The target is NrdH-redoxin from Actinomycetota.

Target sequence: MSPLLRRKSPEPADRTVTLVAKPGCHLCDEAREVIVRVTAELGAAFEEKDITQDEELYRRYWEQIPVTLVDGRQHDFWRVDESRLRKALGA

Starting nanobody, numbered sequentially along the chain: QVQLQESGGGLVQAGGSLRLSCKASGIIFKDYPMTWYRQAPGKERELVALISDTGLTFTVDSVKGRFTISRDNVQNTVYLEMNNLKPEDTAVYYCNAFNFDTRERYWGQGTQVTVSS

In silico complex, binder last:
């Protein structure tokens, strides 16, 4: 198999970390701190979804928040381990 | 100490209505999502309805259009209005409050609803 056929692994800068959270949630604040720092360092995109703004989002995630998604796939919930997040982002 | 006390259960004929209440104390009620669960004999406890701390609501498909959850943050009370009751709604109904930070659930003692055919 030639090198020209090998798929490129996503770079951290091509990845998106989504925090699913709500205001007033202390575990969510702790998770956000880790995610914001790691994504800023690695150049990954960060977005946050507030479950209080959407009935379906609330129903799906309310018992699990904070939930961390990497490229839309659930990576972690409740707490975020920095080393595991870096690995998931390809660092 | 968190306390939840349900009331309003009883025996009712099919097609009838009941309104359950759950009064809460020992929490800042407006900050808690509240849920109603039910448990029929020989079955696992199941979610019936939830209301978020901000007033968003959800009811499961089997009771959609018949049951309505609401809250009164002045009276620290959550309600379940049950209409067009069916024998399959027979169960003990429990209210529940969830703490987002500790992940703890607080349960009431339950109130029996019995729907005769």
């Amino acid at each position: 198999m030639s090198p020209l056929l090998r798929r490129k692994s996503p770079e951290p800068a091509d990845r998106t970390v989504t925090l699913v959270a709500k205001p007033g949630c202390h575990l969510c604040d702790e998770a956000r701190e880790v995610i914001v720092r790691v994504t800023a360092e690695l150049g990954a995109a960060f977005e946050e979804k507030d479950i209080t703004q959407d009935e379906e989002l609330y129903r799906r995630y309310w018992e699990q928040i904070p939930v961390t998604l990497v490229d839309g796939r659930q990576h972690d919930f409740w707490r975020v381990d920095e080393s595991r997040l870096r690995k998931a982002l390809g660092a | 100490q968190v306390q939840l006390q349900e009331s309003g259960g009883g025996l009712v004929q099919a097609g009838g209505s009941l309104r359950l209440s759950c009064k809460a104390s020992g929490i800042i009620f407006k900050d808690y999502p509240m849920t109603w669960y039910r448990q029929a004999p020989g079955k696992e406890r199941e979610l019936v309805a939830l209301i978020s701390d901000t007033g968003l609501t959800f009811t499961v498909d089997s009771v959609k259009g018949r049951f309505t959850i609401s809250r009164d943050n002045v009276q620290n009370t959550v309600y379940l209005e049950m209409n067009n009751l069916k024998p399959e709604d027979t169960a003990v109904y429990y209210c529940n409050a969830f703490n987002f930070d500790t992940r703890e659930r607080y349960w009431g003692q339950g109130t029996q609803v019995t729907v005769s055919s």

All structures and binding effects described here are computed predictions, not measurements.

## Round 1: positions 33 and 54

Pro33Leu + Thr54Ser is predicted to be harmful relative to the starting design. The binder's Pro33, in the CDR1 loop, rests against target Trp62, while its Thr54, in CDR2, only grazes target Thr52. The variant cannot be placed reliably on the target, so there are no new contacts to explain the setback.

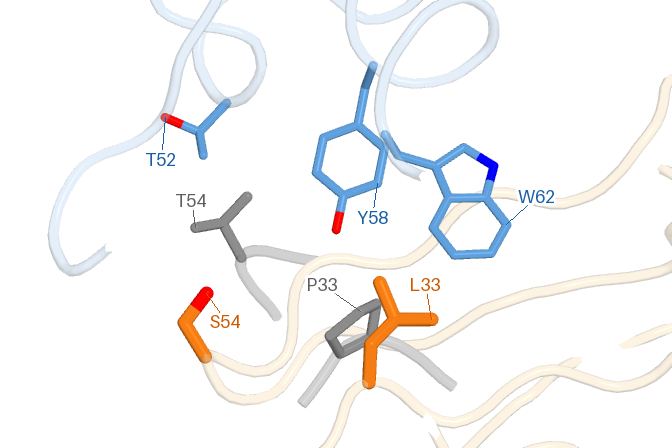
Pro33Leu + Thr54Ser, with old side chains in gray, new ones in orange, and target Thr52, Tyr58 and Trp62 in blue. Only one of the repeated predictions is pictured each time, with dashes for its possible hydrogen bonds; the text follows the consensus of the predictions, so the two can differ.

## Round 2: positions 33, 57 and 58

Pro33Ala + Thr57Ile + Phe58Ile is also predicted to be harmful. In the starting binder, Pro33 meets target Trp62, Thr57 brushes target Glu55, and Phe58 lies against target Arg59. Trimming two contact residues may cost useful surface, but the variant's binding position is too uncertain to tell.

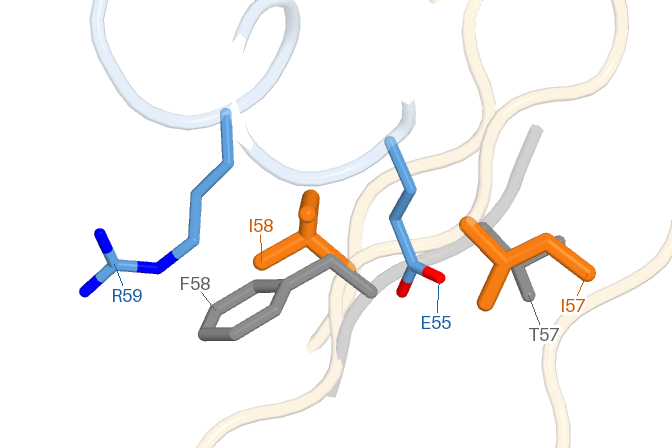
Phe58Ile + Thr57Ile near target Glu55 and Arg59, with the variant overlaid on the earlier pose.

## Round 3: positions 33 and 53

Pro33Leu + Asp53Glu is expected to be harmful. Originally, binder Pro33 touches target Trp62, and Asp53 in CDR2 forms a salt bridge with target Lys22. Glutamate keeps the negative charge and adds one carbon of reach. With no dependable model of the new complex, neither replacement can be singled out.

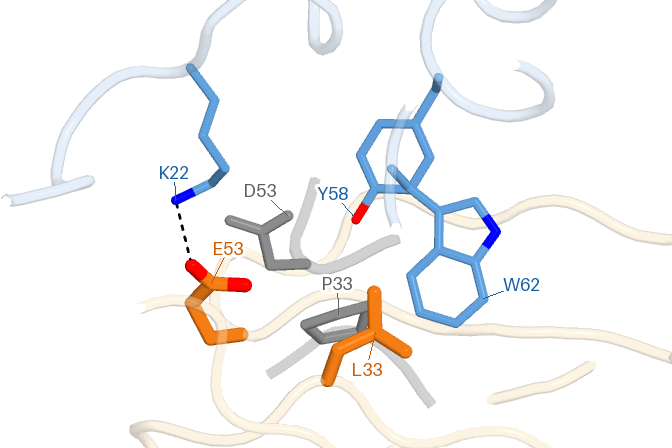
Pro33Leu + Asp53Glu beside target Lys22, Tyr58 and Trp62.

## Round 4: positions 50, 100 and 101

The prediction for Leu50Tyr + Phe100Glu + Asp101Asn is that it is harmful. Binder Leu50 sits against target Tyr58 and Trp62. In CDR3, Phe100 contacts target Lys22, Trp62 and Ile65, and Asp101 hydrogen-bonds to the backbone of target His26. No clear arrangement emerges for the variant, though putting a charge in Phe100's largely nonpolar setting is one plausible cost.

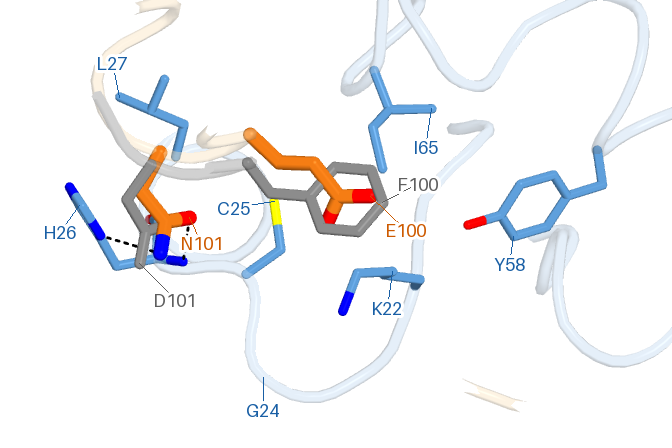
Phe100Glu + Asp101Asn with target residues including Lys22, His26 and Ile65.

## Round 5: positions 53, 98 and 105

Asp53Gln + Phe98Tyr + Arg105Val is predicted to be harmful. It removes the charges behind two salt bridges, from binder Asp53 to target Lys22 and from binder Arg105 to target Glu63. It also adds a hydroxyl to Phe98, which lies against target Trp62 and Glu63. Lost charge pairing may matter, although the new contacts are unresolved.

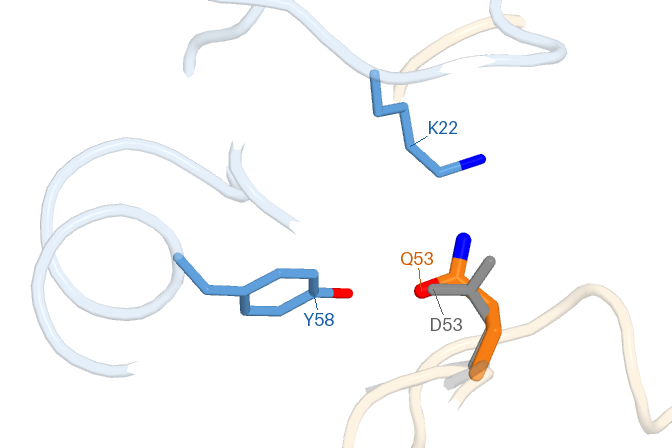
Asp53Gln near target Lys22 and Tyr58, with the variant overlaid on the earlier pose.

## Round 6: positions 50, 98 and 100

Together, Leu50Phe + Phe98Met + Phe100Ala are computed to be harmful. All three original binder residues touch target Trp62. Enlarging one and stripping the rings from the other two could spoil the fit around that tryptophan, but there is no trustworthy pose to check.

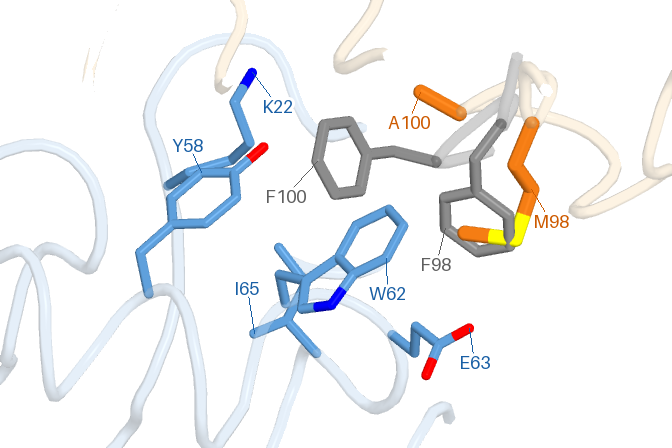
Phe100Ala + Phe98Met near target Trp62, Glu63 and Ile65, with the variant overlaid on the earlier pose.

## Round 7: positions 56, 58 and 103

Leu56Thr + Phe58Ser + Arg103Ser is predicted to be harmful, leaving the starting nanobody as the best design so far. Its Leu56 and Phe58 rest on target Tyr58 and Arg59, respectively. Its Arg103 touches target Trp78 and hydrogen-bonds to the target backbone at Glu63 and Ile65. The variant has no settled placement, perhaps because its short polar side chains cannot span those distances.

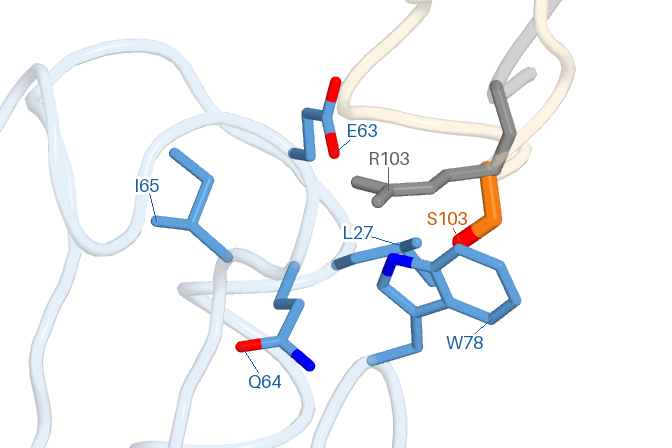
Arg103Ser with target Leu27, Glu63, Gln64, Ile65 and Trp78.

## Round 8: positions 53 and 56

Asp53Glu + Leu56Tyr is predicted to be very helpful, and both replacements are carried forward. Binder Glu53 keeps the salt bridge to target Lys22 and now also touches and hydrogen-bonds to target Tyr58. Where Leu56 meets only that tyrosine, Tyr56 spreads across target Thr52, Glu55 and Tyr58 and hydrogen-bonds to the backbone of target Thr52.

Extra reach seems to add contacts while preserving the old ones, though the credit cannot be divided. Asp53Glu also appears in round 3, so a losing combination need not rule out its members.

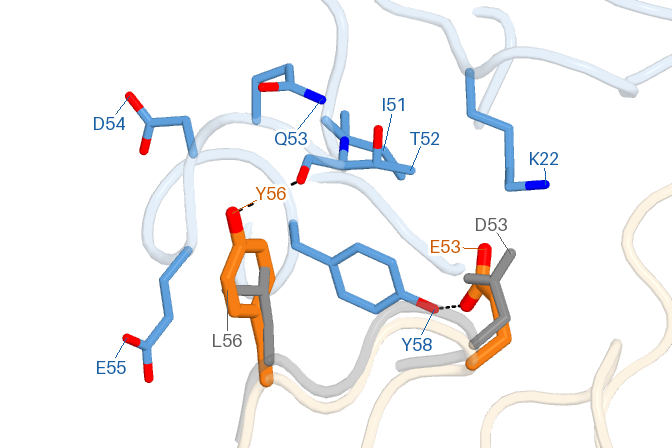
Leu56Tyr + Asp53Glu with target residues including Lys22, Thr52, Glu55 and Tyr58.

## Round 9: positions 58, 98 and 103

Against the new best design so far, Phe58Gln + Phe98Arg + Arg103Phe is predicted to be harmful. Binder Arg98 takes over Arg103's hydrogen bonds to the target backbone at Glu63 and Ile65, while Phe103 stays against target Leu27 and Trp78 and also reaches target Arg79. However, Phe98's packing on target Trp62 disappears, and Gln58 only skims target Arg59.

Elsewhere, binder Tyr37 gains a hydrogen bond to target Glu63, but Thr54 and Tyr56 let go of target Thr52. The gains apparently do not repay the losses.

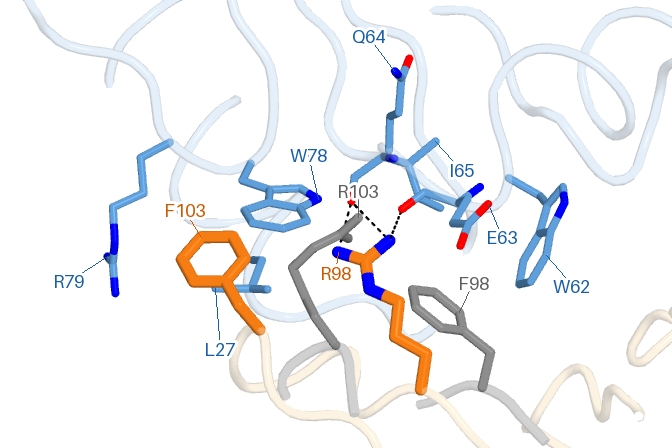
Arg103Phe + Phe98Arg with target residues including Trp62, Glu63, Ile65 and Trp78.

## Round 10: positions 52, 56 and 101

Ser52Gln + Tyr56Ala + Asp101Asn is expected to be very harmful. Binder Ser52 lies against target Tyr58, and Asp101 against target His26. Alanine is too small to reproduce Tyr56's coverage of target Thr52, Glu55 and Tyr58. That is a likely cost, but the variant yields no reliable complex.

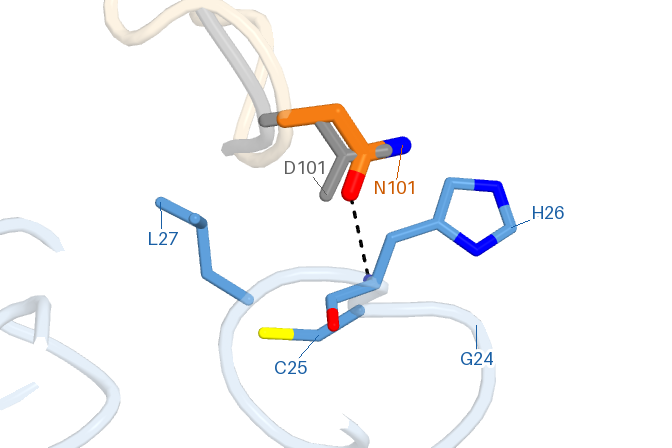
Asp101Asn beside target Gly24, Cys25, His26 and Leu27.

## Round 11: positions 33 and 53

Pro33Ala + Glu53Asp is predicted to be strongly harmful. It shrinks the binder residue facing target Trp62 and restores the shorter acid facing target Lys22. Aspartate may give up Glu53's contacts with target Tyr58, though the new geometry is uncertain and the alanine could also be responsible.

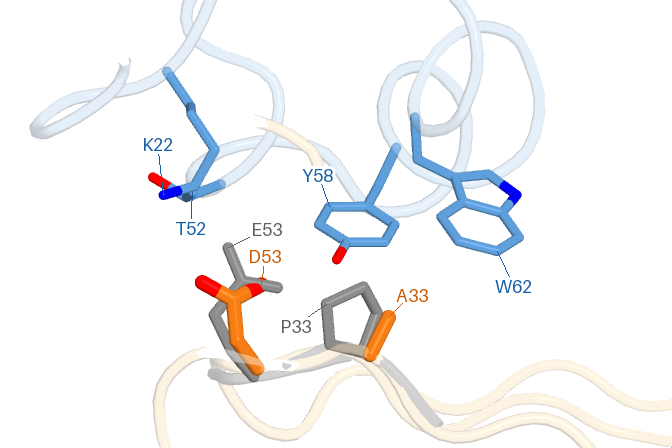
Glu53Asp + Pro33Ala near target Lys22, Tyr58 and Trp62, with the variant overlaid on the earlier pose.

## Round 12: positions 33 and 98

A very harmful effect is predicted for Pro33Met + Phe98Tyr. Both original binder residues touch target Trp62, and Phe98 also meets target Glu63. Methionine adds flexibility, and tyrosine adds a hydroxyl that is costly to bury without a partner. Either might disturb this patch, but the variant's contacts cannot be established.

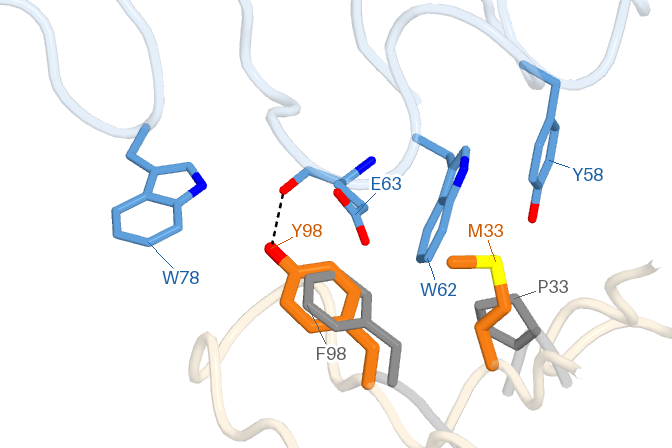
Phe98Tyr + Pro33Met with target Tyr58, Trp62, Glu63 and Trp78.

## Round 13: positions 52, 57 and 58

Ser52Ile + Thr57Ile + Phe58Gly is computed to be very harmful. Binder Thr57 has no lasting target contact here. Isoleucine at 52 may crowd target Tyr58, where serine fits, and glycine removes the side chain covering target Arg59. Without a credible pose, both explanations remain tentative.

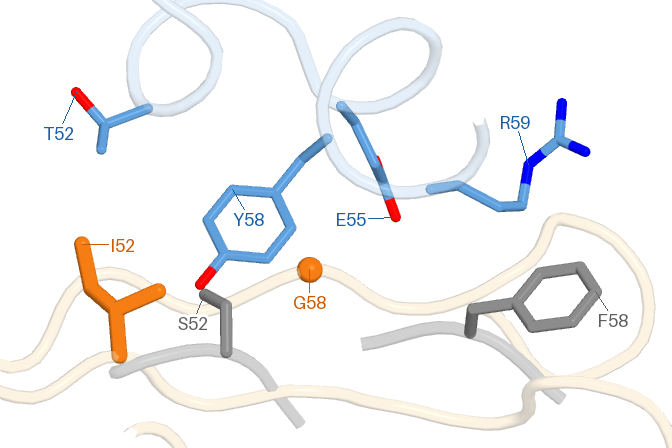
Ser52Ile + Phe58Gly with target Thr52, Glu55, Tyr58 and Arg59.

## Round 14: positions 54 and 100

Thr54Pro + Phe100Ala is predicted to be harmful, so round 8 still supplies the best design so far. Binder Pro54 touches target Thr52, as threonine does. Ala100, however, trades the ring's packing against target Lys22, Trp62 and Ile65 for glancing contact with target Leu27 and Ile65. That loss probably outweighs a new hydrogen bond from binder Asp101 to the backbone of target Leu27.

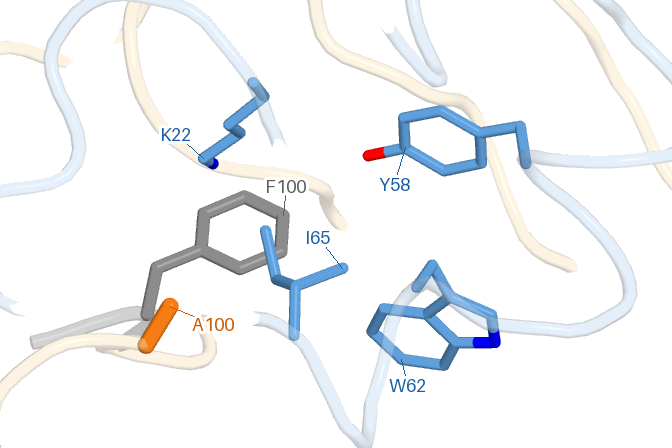
Phe100Ala with target Lys22, Tyr58, Trp62 and Ile65.

## Round 15: positions 33, 57 and 58

Pro33Leu + Thr57Ile + Phe58Leu is predicted to be helpful, and all three replacements are kept. Binder Leu33 maintains the contact with target Trp62, while position 57 still has no steady partner. Leu58 touches target Tyr58 as well as Arg59, suggesting that a nonpolar side chain can serve here without a ring.

The binder's framework Lys64 gains a salt bridge to target Glu55. In exchange, binder Thr35 loses its packing on target Trp62, and binder Ser52 and Glu53 lose, respectively, their packing and hydrogen bond with target Tyr58. Pro33Leu is evidently acceptable in this setting, despite rounds 1 and 3.

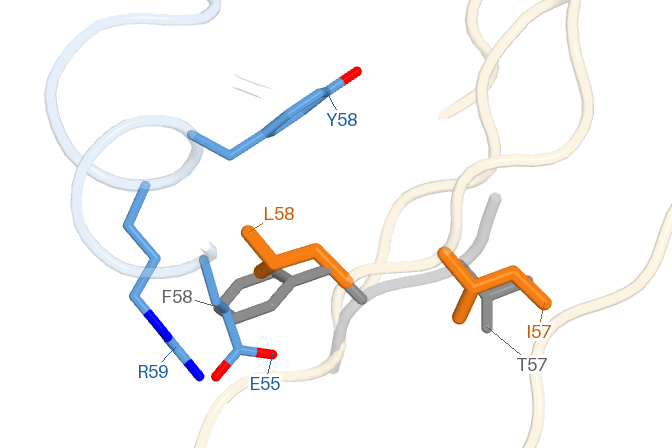
Phe58Leu + Thr57Ile near target Glu55, Tyr58 and Arg59, with the old binder overlaid on the new pose.

## Round 16: positions 98 and 100

Phe98Asn + Phe100Met is expected to be severely harmful. Both binder phenylalanines lie against target Trp62, and Phe100 also meets target Lys22 and Ile65. The variant cannot be positioned with confidence. A small amide and a flexible chain are probably poor substitutes for two broad rings.

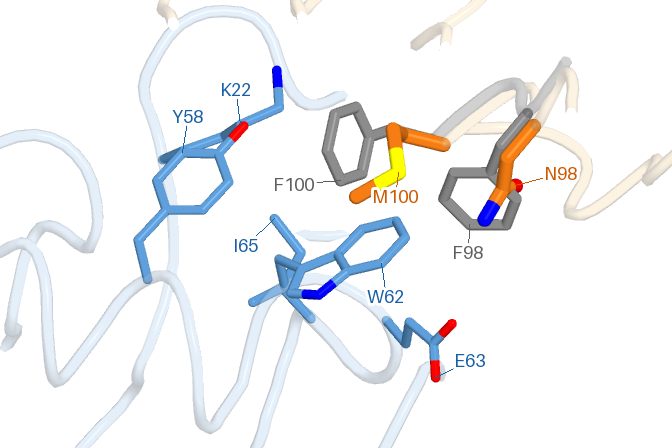
Phe100Met + Phe98Asn with target residues including Lys22, Trp62 and Ile65.

## Round 17: positions 31, 52 and 54

Asp31Leu + Ser52Gly + Thr54Asp is predicted to be helpful and becomes part of the best design so far. Binder position 31 has no stable target contact before or after, and Gly52 gives up only a faint touch on target Tyr58. Thr54 has no regular partner by this stage, whereas Asp54 forms a salt bridge with target Lys22 alongside binder Glu53. This second acid is the most visible explanation, although it is not tested alone.

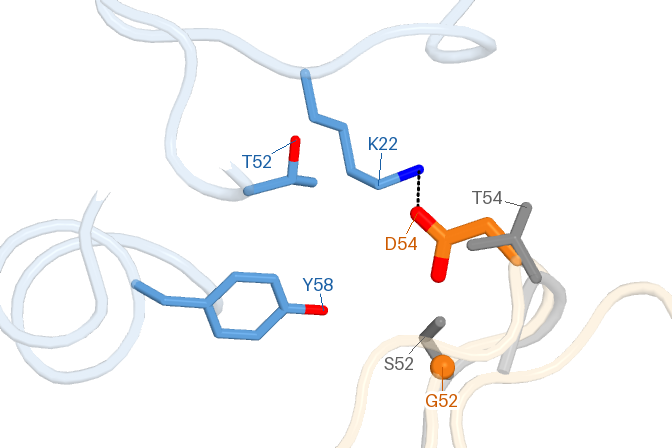
Thr54Asp + Ser52Gly with target Lys22, Thr52 and Tyr58.

## Round 18: positions 50, 54 and 101

Leu50Ile + Asp54Arg + Asp101Asn is predicted to be very harmful. It reshapes the binder residue against target Tyr58 and Trp62, reverses a charge beside target Lys22, and neutralizes the acid hydrogen-bonded to target His26. Repulsion from the lysine is plausible, but no dependable pose shows it, and the replacements are dropped.

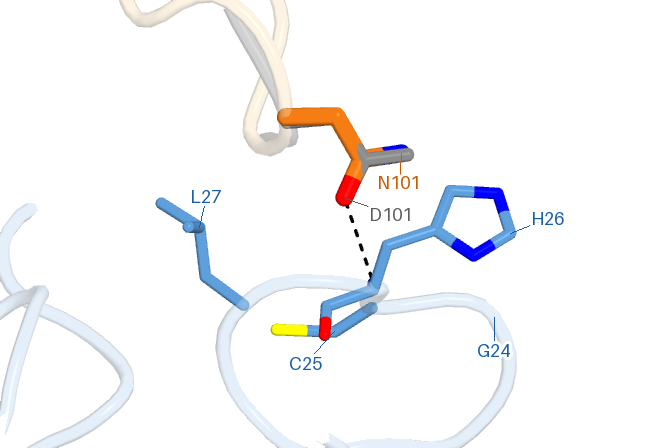
Asp101Asn near target Gly24, Cys25, His26 and Leu27.

## The final design

The overall best comes from round 17 and carries Asp31Leu + Pro33Leu + Ser52Gly + Asp53Glu + Thr54Asp + Leu56Tyr + Thr57Ile + Phe58Leu. It is predicted to be far better than the start, with moderate confidence in its modelled interface.

Final sequence: QVQLQESGGGLVQAGGSLRLSCKASGIIFKLYLMTWYRQAPGKERELVALIGEDGYILTVDSVKGRFTISRDNVQNTVYLEMNNLKPEDTAVYYCNAFNFDTRERYWGQGTQVTVSS

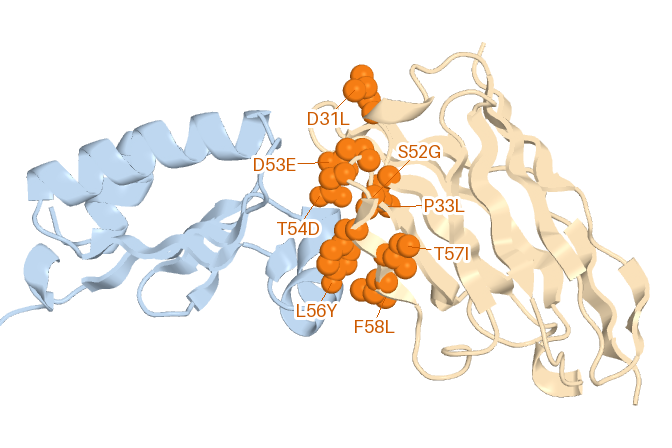
The whole final complex, with the target in pale blue, the binder in pale orange, and side chains that differ from the start as orange spheres.

## What this target wants from a binder

The predictions favor nonpolar cover for target Tyr58 and Trp62. Binder Leu33 and Leu50 touch both rings, Phe98 and Phe100 lie against the tryptophan, and Tyr56 and Leu58 extend the cover from the tyrosine to target Thr52, Glu55 and Arg59.

Around this core, they favor complementary charges: acids at binder positions 53 and 54 for target Lys22, binder Lys64 for target Glu55, and binder Arg105 for target Glu63. In CDR3, Asp101 hydrogen-bonds to target His26, while the long Arg103 reaches the target backbone at Glu63 and Ile65 and rests on target Leu27 and Trp78.

The predictions disfavor combinations that replace the binder's phenylalanines at 98 or 100, shrink 56, put tiny or polar residues at 58, enlarge 52, or remove or reverse the interface charges. Every round changes several residues at once, so these preferences are firmer for the combinations than for any single replacement.